The target was subunit G of the V-type proton ATPase from Euphyllophyta: MASSSRGQGGIQQLLAAEQEAQQIVNAAKNEKLARLKQAKDEAEKEIAEHRAQLEYQFQKKVSESSGDSGANVKRLEQETESKIHHLKSESSRISGDVVSMLLSYVTTVKN

The starting design was a 70-residue minibinder: SGLEEEIAELLEEFAEADPDDYAGIIEQIGEKLQQALEEAESIEDLMAALQTLLNSVENMLEILDAAANQ

In silico complex, binder last:
Amino acid sequence: MASSSRGQGGIQQLLAAEQEAQQIVNAAKNEKLARLKQAKDEAEKEIAEHRAQLEYQFQKKVSESSGDSGANVKRLEQETESKIHHLKSESSRISGDVVSMLLSYVTTVKN
Amino acid sequence: SGLEEEIAELLEEFAEADPDDYAGIIEQIGEKLQQALEEAESIEDLMAALQTLLNSVENMLEILDAAANQ
Repeated sequence: MASSSRGQGGIQQLLAAEQEAQQIVNAAKNEKLARLKQAKDEAEKEIAEHRAQLEYQFQKKVSESSGDSGANVKRLEQETESKIHHLKSESSRISGDVVSMLLSYVTTVKN
Repeated sequence: SGLEEEIAELLEEFAEADPDDYAGIIEQIGEKLQQALEEAESIEDLMAALQTLLNSVENMLEILDAAANQ
């Protein structure tokens, strides 16, 4: 008869341990989410810097090209194509990194 | 853009999905984002694809944040 009462106390201790483990898991989830949000903010900042550089270069080239539209247009097209290719490459890397971080989060948390 | 619409539909699916389905939907969104980046031929197209990327990530993070706080 006494072992049934001890069984009840053991079950209560197991439930308390499970609740504590869940709190630790939730804290780890929130820390990983905070790092993902920081990574998104850093990616957004990097993309905005690239965009601003492209806009500045384009306006600068338009100002320099007044009076000789043929040769300046060809030069602007070559520079734009190179910058588009570079930005595509960096954007593909950023996209892959962020998606990989999201996948790691949802597969780790699921267990 | 057809890809933006497809991504929006996947985000709606993600918002209603069980956690077991999250990885599959995230993979599909990632594939559509890579396709949008690859298909971009102008700075305007590329900036639209990047805005879609950032909006999609923010939306998924909001959904995951809500799920973590249940």

The site lay along two helical stretches of the target, roughly N30 to L54 and I84 to V106, where hydrophobic side chains alternate with charged and polar ones. The binder met it mainly through its second and third helices and the loop between them. Structures and outcomes alike were computed, with no assay behind them. Each trial was built on and compared with the parent, meaning the best design so far. Substitutions always refer to the binder.

Trial 1 was Q34S/V57I. Binder Q34 had hydrogen-bonded to target S92, and V57 had rested against target K40 and V98. With these installed, the binder was predicted to be about equivalent to its parent. S34 made no steady contact, I57 kept valine's partners, and binder D20 lost its salt bridge to target K110. The glutamine's hydrogen bonds therefore seemed dispensable.

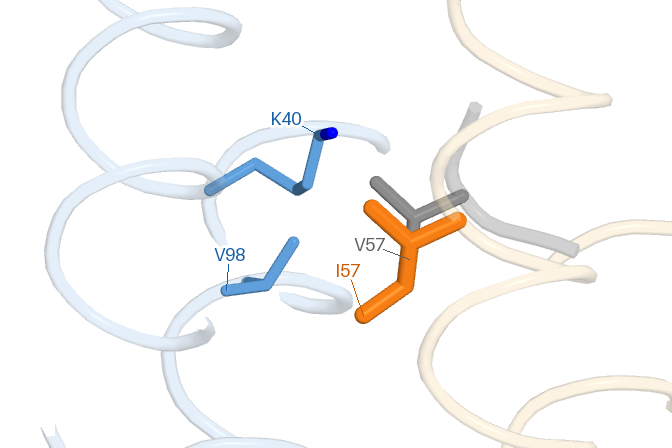
V57I beside target K40 and V98, with the old side chain gray, the new one orange and target residues blue. In every panel, a dashed line is a polar contact in that particular model; the discussion ignores those that don't recur across predictions.

Trial 2 was A40W/L46T. The backbone of A40, in the binder's loop, had hydrogen-bonded to target K88, while L46 lay against target L87 and K88. Once the pair was made, the modelled interaction was severely undermined, and no reliable pose emerged. Tryptophan may have crowded the loop, or the smaller, polar threonine may have left target L87 poorly covered.

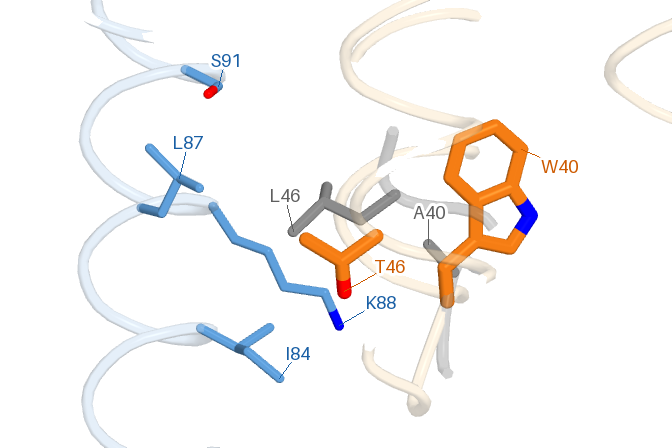
L46T and A40W near target I84, L87, K88 and S91.

Trial 3 was L37D/M47V. Binder L37 had leaned on target S91, and M47 on target R51. Introducing these substitutions decreased the predicted affinity. D37 hydrogen-bonded to S91, but V47 only grazed R51, and binder L61 lost contact with target L102. Partly burying a carboxylate may have cost more than the new bond repaid.

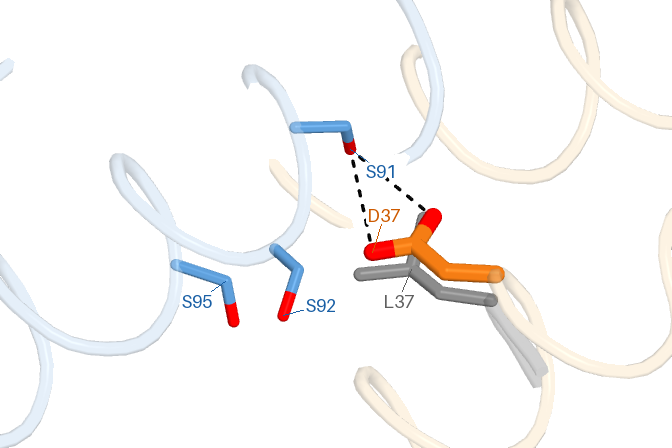
L37D near target S91, S92 and S95.

Trial 4 was M47E/V57E, replacing the binder residues that sat against target R51 and against target K40 and V98. The result was predicted to be a far inferior binder, and it could not be placed with confidence. Glutamate might seem a natural partner for arginine or lysine, but those side chains also offer long hydrocarbon stems, which probably favored nonpolar neighbors here.

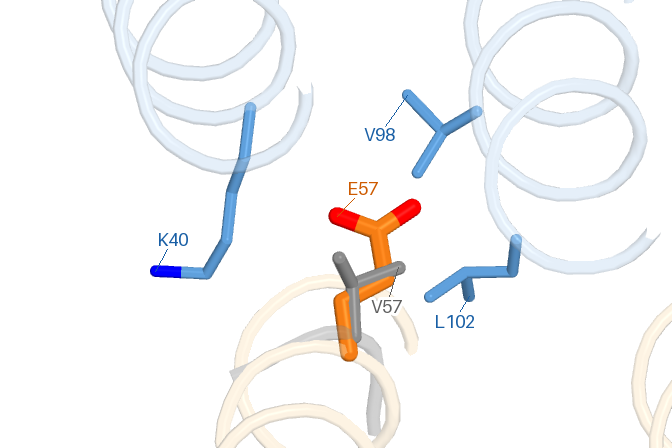
V57E near target K40, V98 and L102.

Trial 5 was E41F/A68V. Binder E41, in the loop, had no steady target contact, and A68 only brushed target K29, N30, L33 and Y105. The modelled interaction stayed much as in the parent. F41 found no partner and V68 settled against K29, with small gains and losses elsewhere. Both positions were probably too peripheral for these changes to matter.

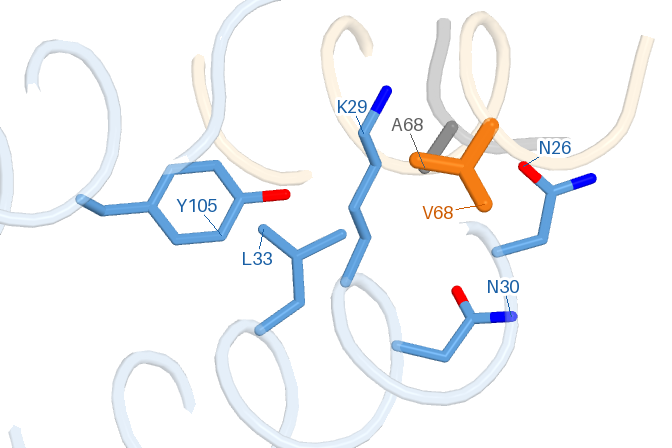
A68V near target K29, N30, L33 and Y105.

Trial 6 was Y22S/A68F. Binder Y22 had covered target V106, and A68 again offered only glancing contacts. The pair lowered the computed affinity. F68 reached target K29 and N30, while S22 scarcely met V106. Uncovering that hydrophobic valine plausibly outweighed any gain at the polar rim.

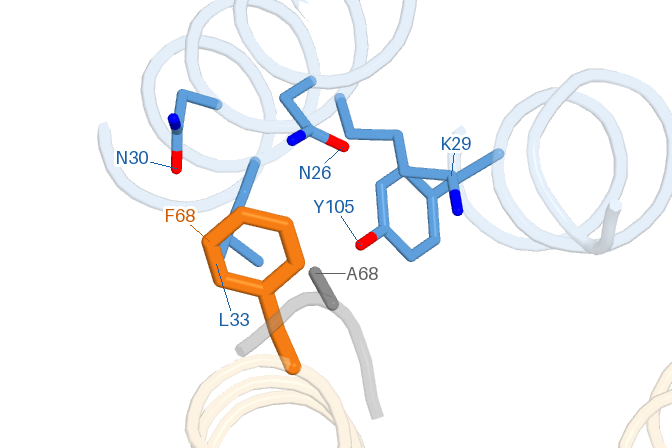
A68F near target K29, N30, L33 and Y105.

Trial 7 was I26P/E58M. Binder I26 had nestled among target L102, L103 and V106, whereas E58 had no lasting contact. With these installed, the binder was expected to be much poorer, and its position on the target became uncertain. Proline was the likelier cause, since it lacks the backbone NH that a helix needs and could have distorted helix 2 at this hydrophobic patch.

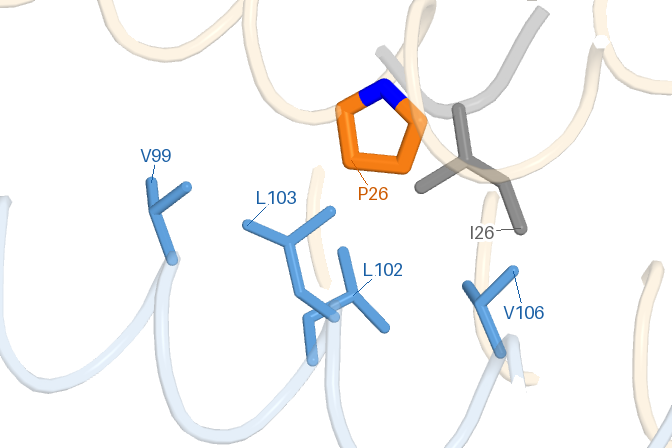
I26P near target V99, L102, L103 and V106.

Trial 8 was L46F/L53H. Binder L46 had touched target L87 and K88, and L53 had touched target S95. Once both were changed, the predicted interaction was greatly weakened, with no trustworthy pose to inspect. Rigid rings may have fitted poorly into spaces that suited leucine.

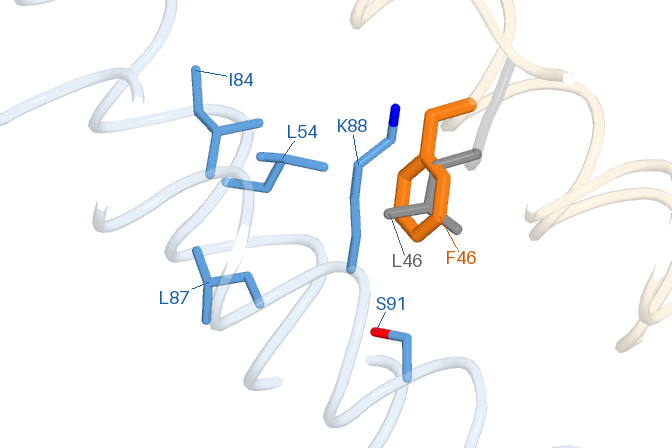
L46F near target L54, I84, L87, K88 and S91.

Trial 9 was Q34D/I43P. Binder Q34 had bonded to target S92, and I43 had lain against target L54 and I84. Introducing the pair increased the predicted affinity, and this design became the parent. D34 only skimmed target S92 and S95, P43 kept contact with I84, and binder E58 gained a salt bridge to target K40. Position 43 sits at the start of helix 3, where proline is well tolerated and may have steadied the turn, although neither substitution was tested alone.

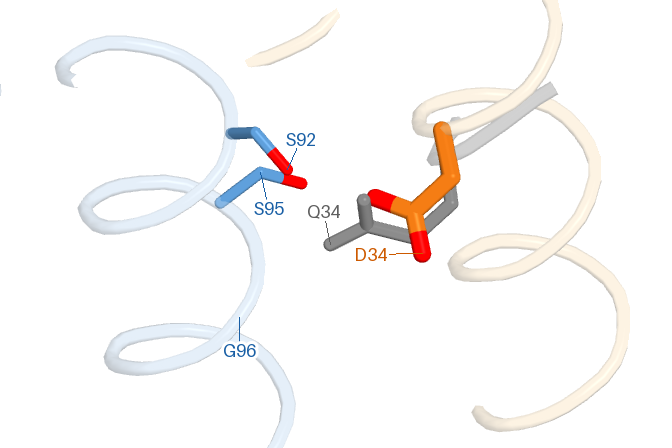
Q34D near target S92, S95 and G96.

Trial 10 was L46M/L53V. In the new parent, binder L46 contacted target L54, L87 and K88, and L53 contacted target S95. The variant was modelled as an inferior binder. M46 lost target L54, and V53 made only faint contact with target I47 and S95. Binder E58 also lost its salt bridge and sat near the like-charged target E44. Hydrophobicity alone seemed insufficient, suggesting that leucine's shape mattered at one or both positions.

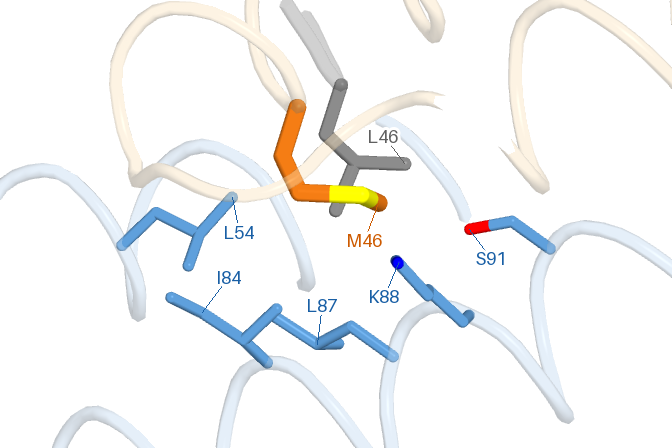
L46M near target L54, I84, L87, K88 and S91.

Trial 11 was L54F/A67E. Binder L54 had rested on target E44 and I47, while A67 hardly reached target N111. With these changes, the computed interaction was badly undermined. F54 lay against target K40 and A43 instead, and E67 had no steady partner. Binder V57 lost target K40 and binder L61 lost target K37, so the larger ring may have unsettled the packing along helix 3, despite some new contacts elsewhere.

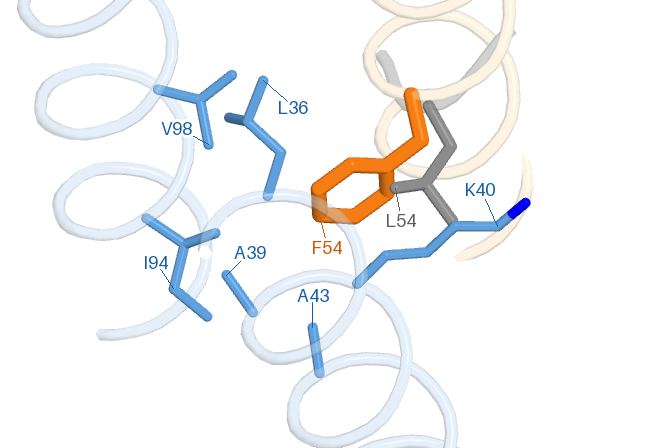
L54F near target K40, A43, I94 and V98, with the old binder laid onto the new pose.

Trial 12 was L37F/L50Q. Both binder leucines had touched target S91, and L50 also met target I47. Introducing the pair greatly increased the predicted affinity, and it was carried forward in a new parent. F37 stayed against S91, while Q50 kept I47 and hydrogen-bonded to target H50 and S91. The backbone of binder M47 gained a hydrogen bond to target R51, though the E58 salt bridge disappeared. Glutamine probably suited this mixed surface by pairing a nonpolar stem with a polar tip, and phenylalanine may have sheltered its bonds, but their contributions could not be separated.

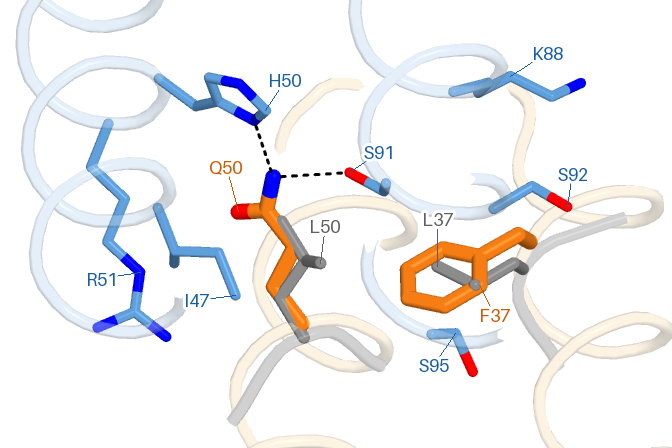
L50Q and L37F near target I47, H50, R51 and S91.

Trial 13 was Q51V/L53F. Binder Q51 had hydrogen-bonded to target R51, and L53 still sat against target S95. With these installed, the binder was predicted to be far inferior. V51 lost steady contact, while F53 spread across target I47, I94, S95 and V98. Farther along, binder L61 and D65 lost their hold on target K37. The ring may have wedged the helices apart, and the missing hydrogen bond could have added to the cost.

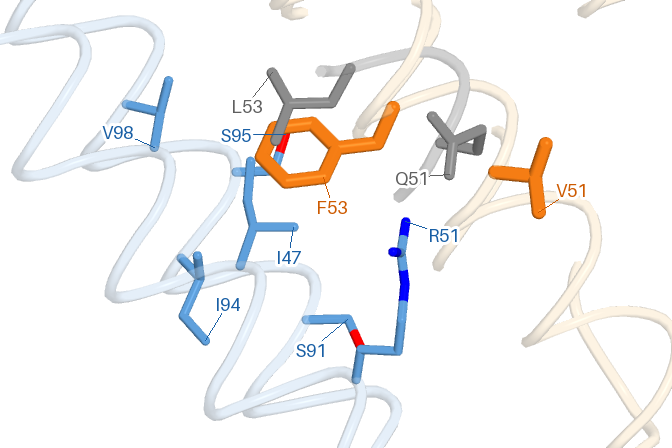
L53F and Q51V near target I47, R51, I94, S95 and V98.

Trial 14 was I26V/F37S. Binder I26 had spanned target L102, L103 and V106, and F37 had covered target S91. Once these were made, the modelled interaction weakened sharply. V26 retained only L103, S37 hydrogen-bonded to S91, and the backbone bond from binder M47 to target R51 was lost. As with aspartate at 37, a new hydrogen bond apparently could not make up for lost nonpolar bulk.

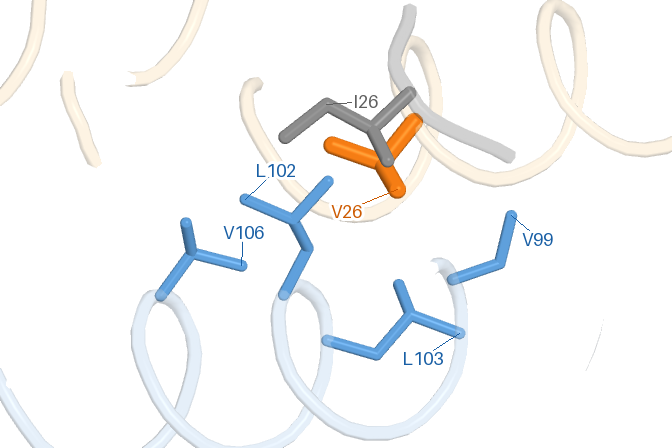
I26V near target V99, L102, L103 and V106.

Trial 15 was A23R/A40E. Binder A23 had lightly touched target L103 and V106, and the A40 backbone had bonded to target K88. The pair greatly reduced the expected affinity. R23 reached L103 and hydrogen-bonded to target T107, and E40 kept the backbone bond. However, the pose shifted, parting binder I26 from target V106 and binder E27 from target L103. Either longer side chain may have needed room that the original arrangement lacked.

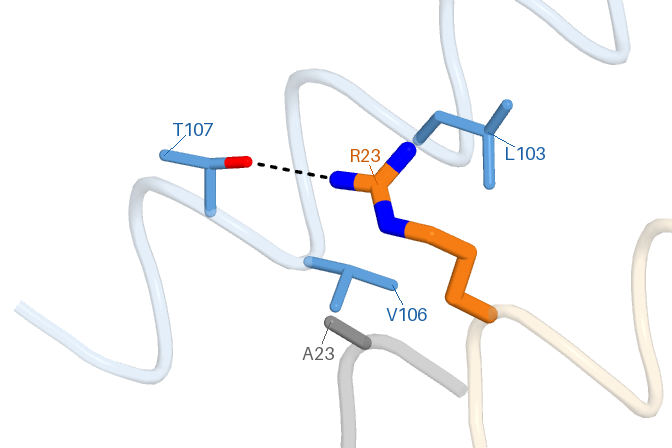
A23R near target L103, V106 and T107.

Trial 16 was Q50L/L54N. Binder Q50 had contacted target I47 and bonded to target H50 and S91, while binder L54 lay across target A43, E44 and I47. This variant was predicted to be a much weaker binder. L50 kept only I47, N54 kept only E44, and the binder's backbone bond to target R51 vanished. The pair probably mismatched the surface twice, removing a polar group from polar partners and placing one beside hydrophobic residues.

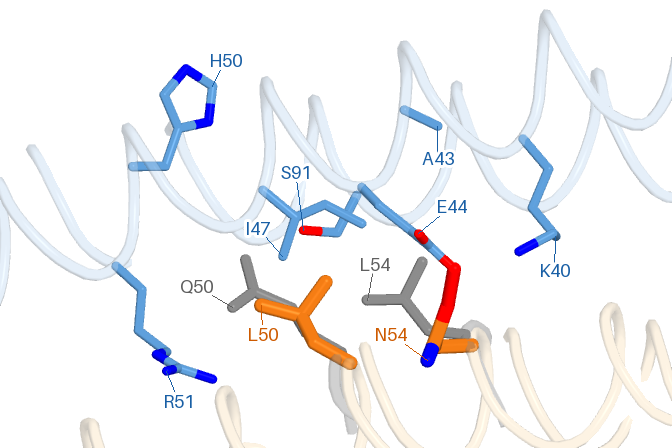
Q50L and L54N near target A43, E44, I47, H50 and S91.

Trial 17 was E38R/M47V. The backbone of binder E38 had bonded to target K88, while M47 touched target R51 and L54 and bonded to R51 through its backbone. The computed interaction was essentially preserved, and the parent was retained. R38 kept the backbone bond, which likely explains why reversing the charge mattered little. V47 kept only its packing against R51, and binder D34 gained a hydrogen bond to target S92. Tolerance of valine here hinted that L37D had been the larger problem in trial 3, though the parents differed.

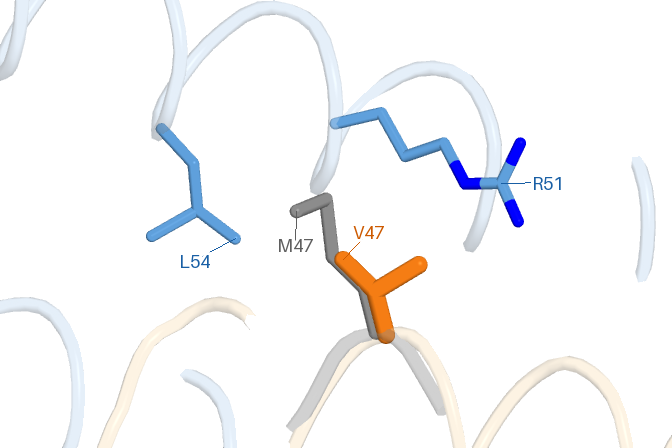
M47V near target R51 and L54.

The best design came from trial 12 and carried Q34D/L37F/I43P/L50Q. It was predicted to bind far better than the start, with a confidently modelled interface: SGLEEEIAELLEEFAEADPDDYAGIIEQIGEKLDQAFEEAESPEDLMAAQQTLLNSVENMLEILDAAANQ

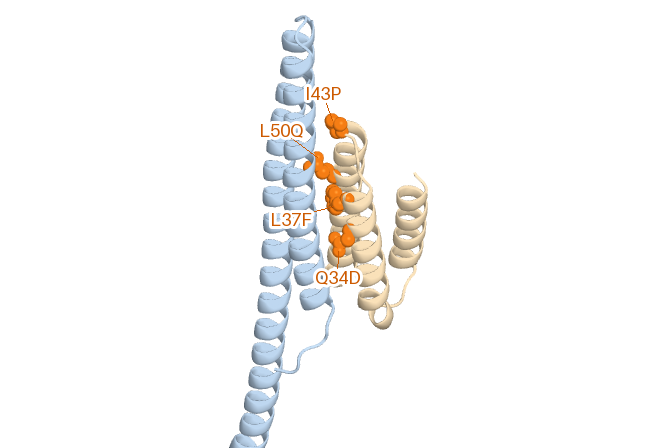
The whole final complex, with the target pale blue, the binder pale orange and side chains that differ from the start as orange spheres.

Taken together, the predictions favored a binder that laid well-fitted nonpolar side chains along both target helices. Binder Y22 and I26 covered the patch around target L102, L103 and V106, supported by binder M60, L61 and L64. Leucine was preferred at binder positions 46, 53 and 54, with valine or isoleucine at 57, an uncharged residue at 47 and a small one at 40. The favored combinations put proline at 43 with aspartate at 34, and phenylalanine at 37 with glutamine at 50, the last reaching target H50 and S91. Binder Q51 and D65 added polar links to target R51 and K37.

Because substitutions came in pairs, these preferences remain inferences. The predictions argued against rings at binder positions 46, 53 and 54, proline within helix 2, small polar residues at 22 or 37, and glutamate at 47 and 57. An added contact seldom helped when the existing fit was disturbed to make it.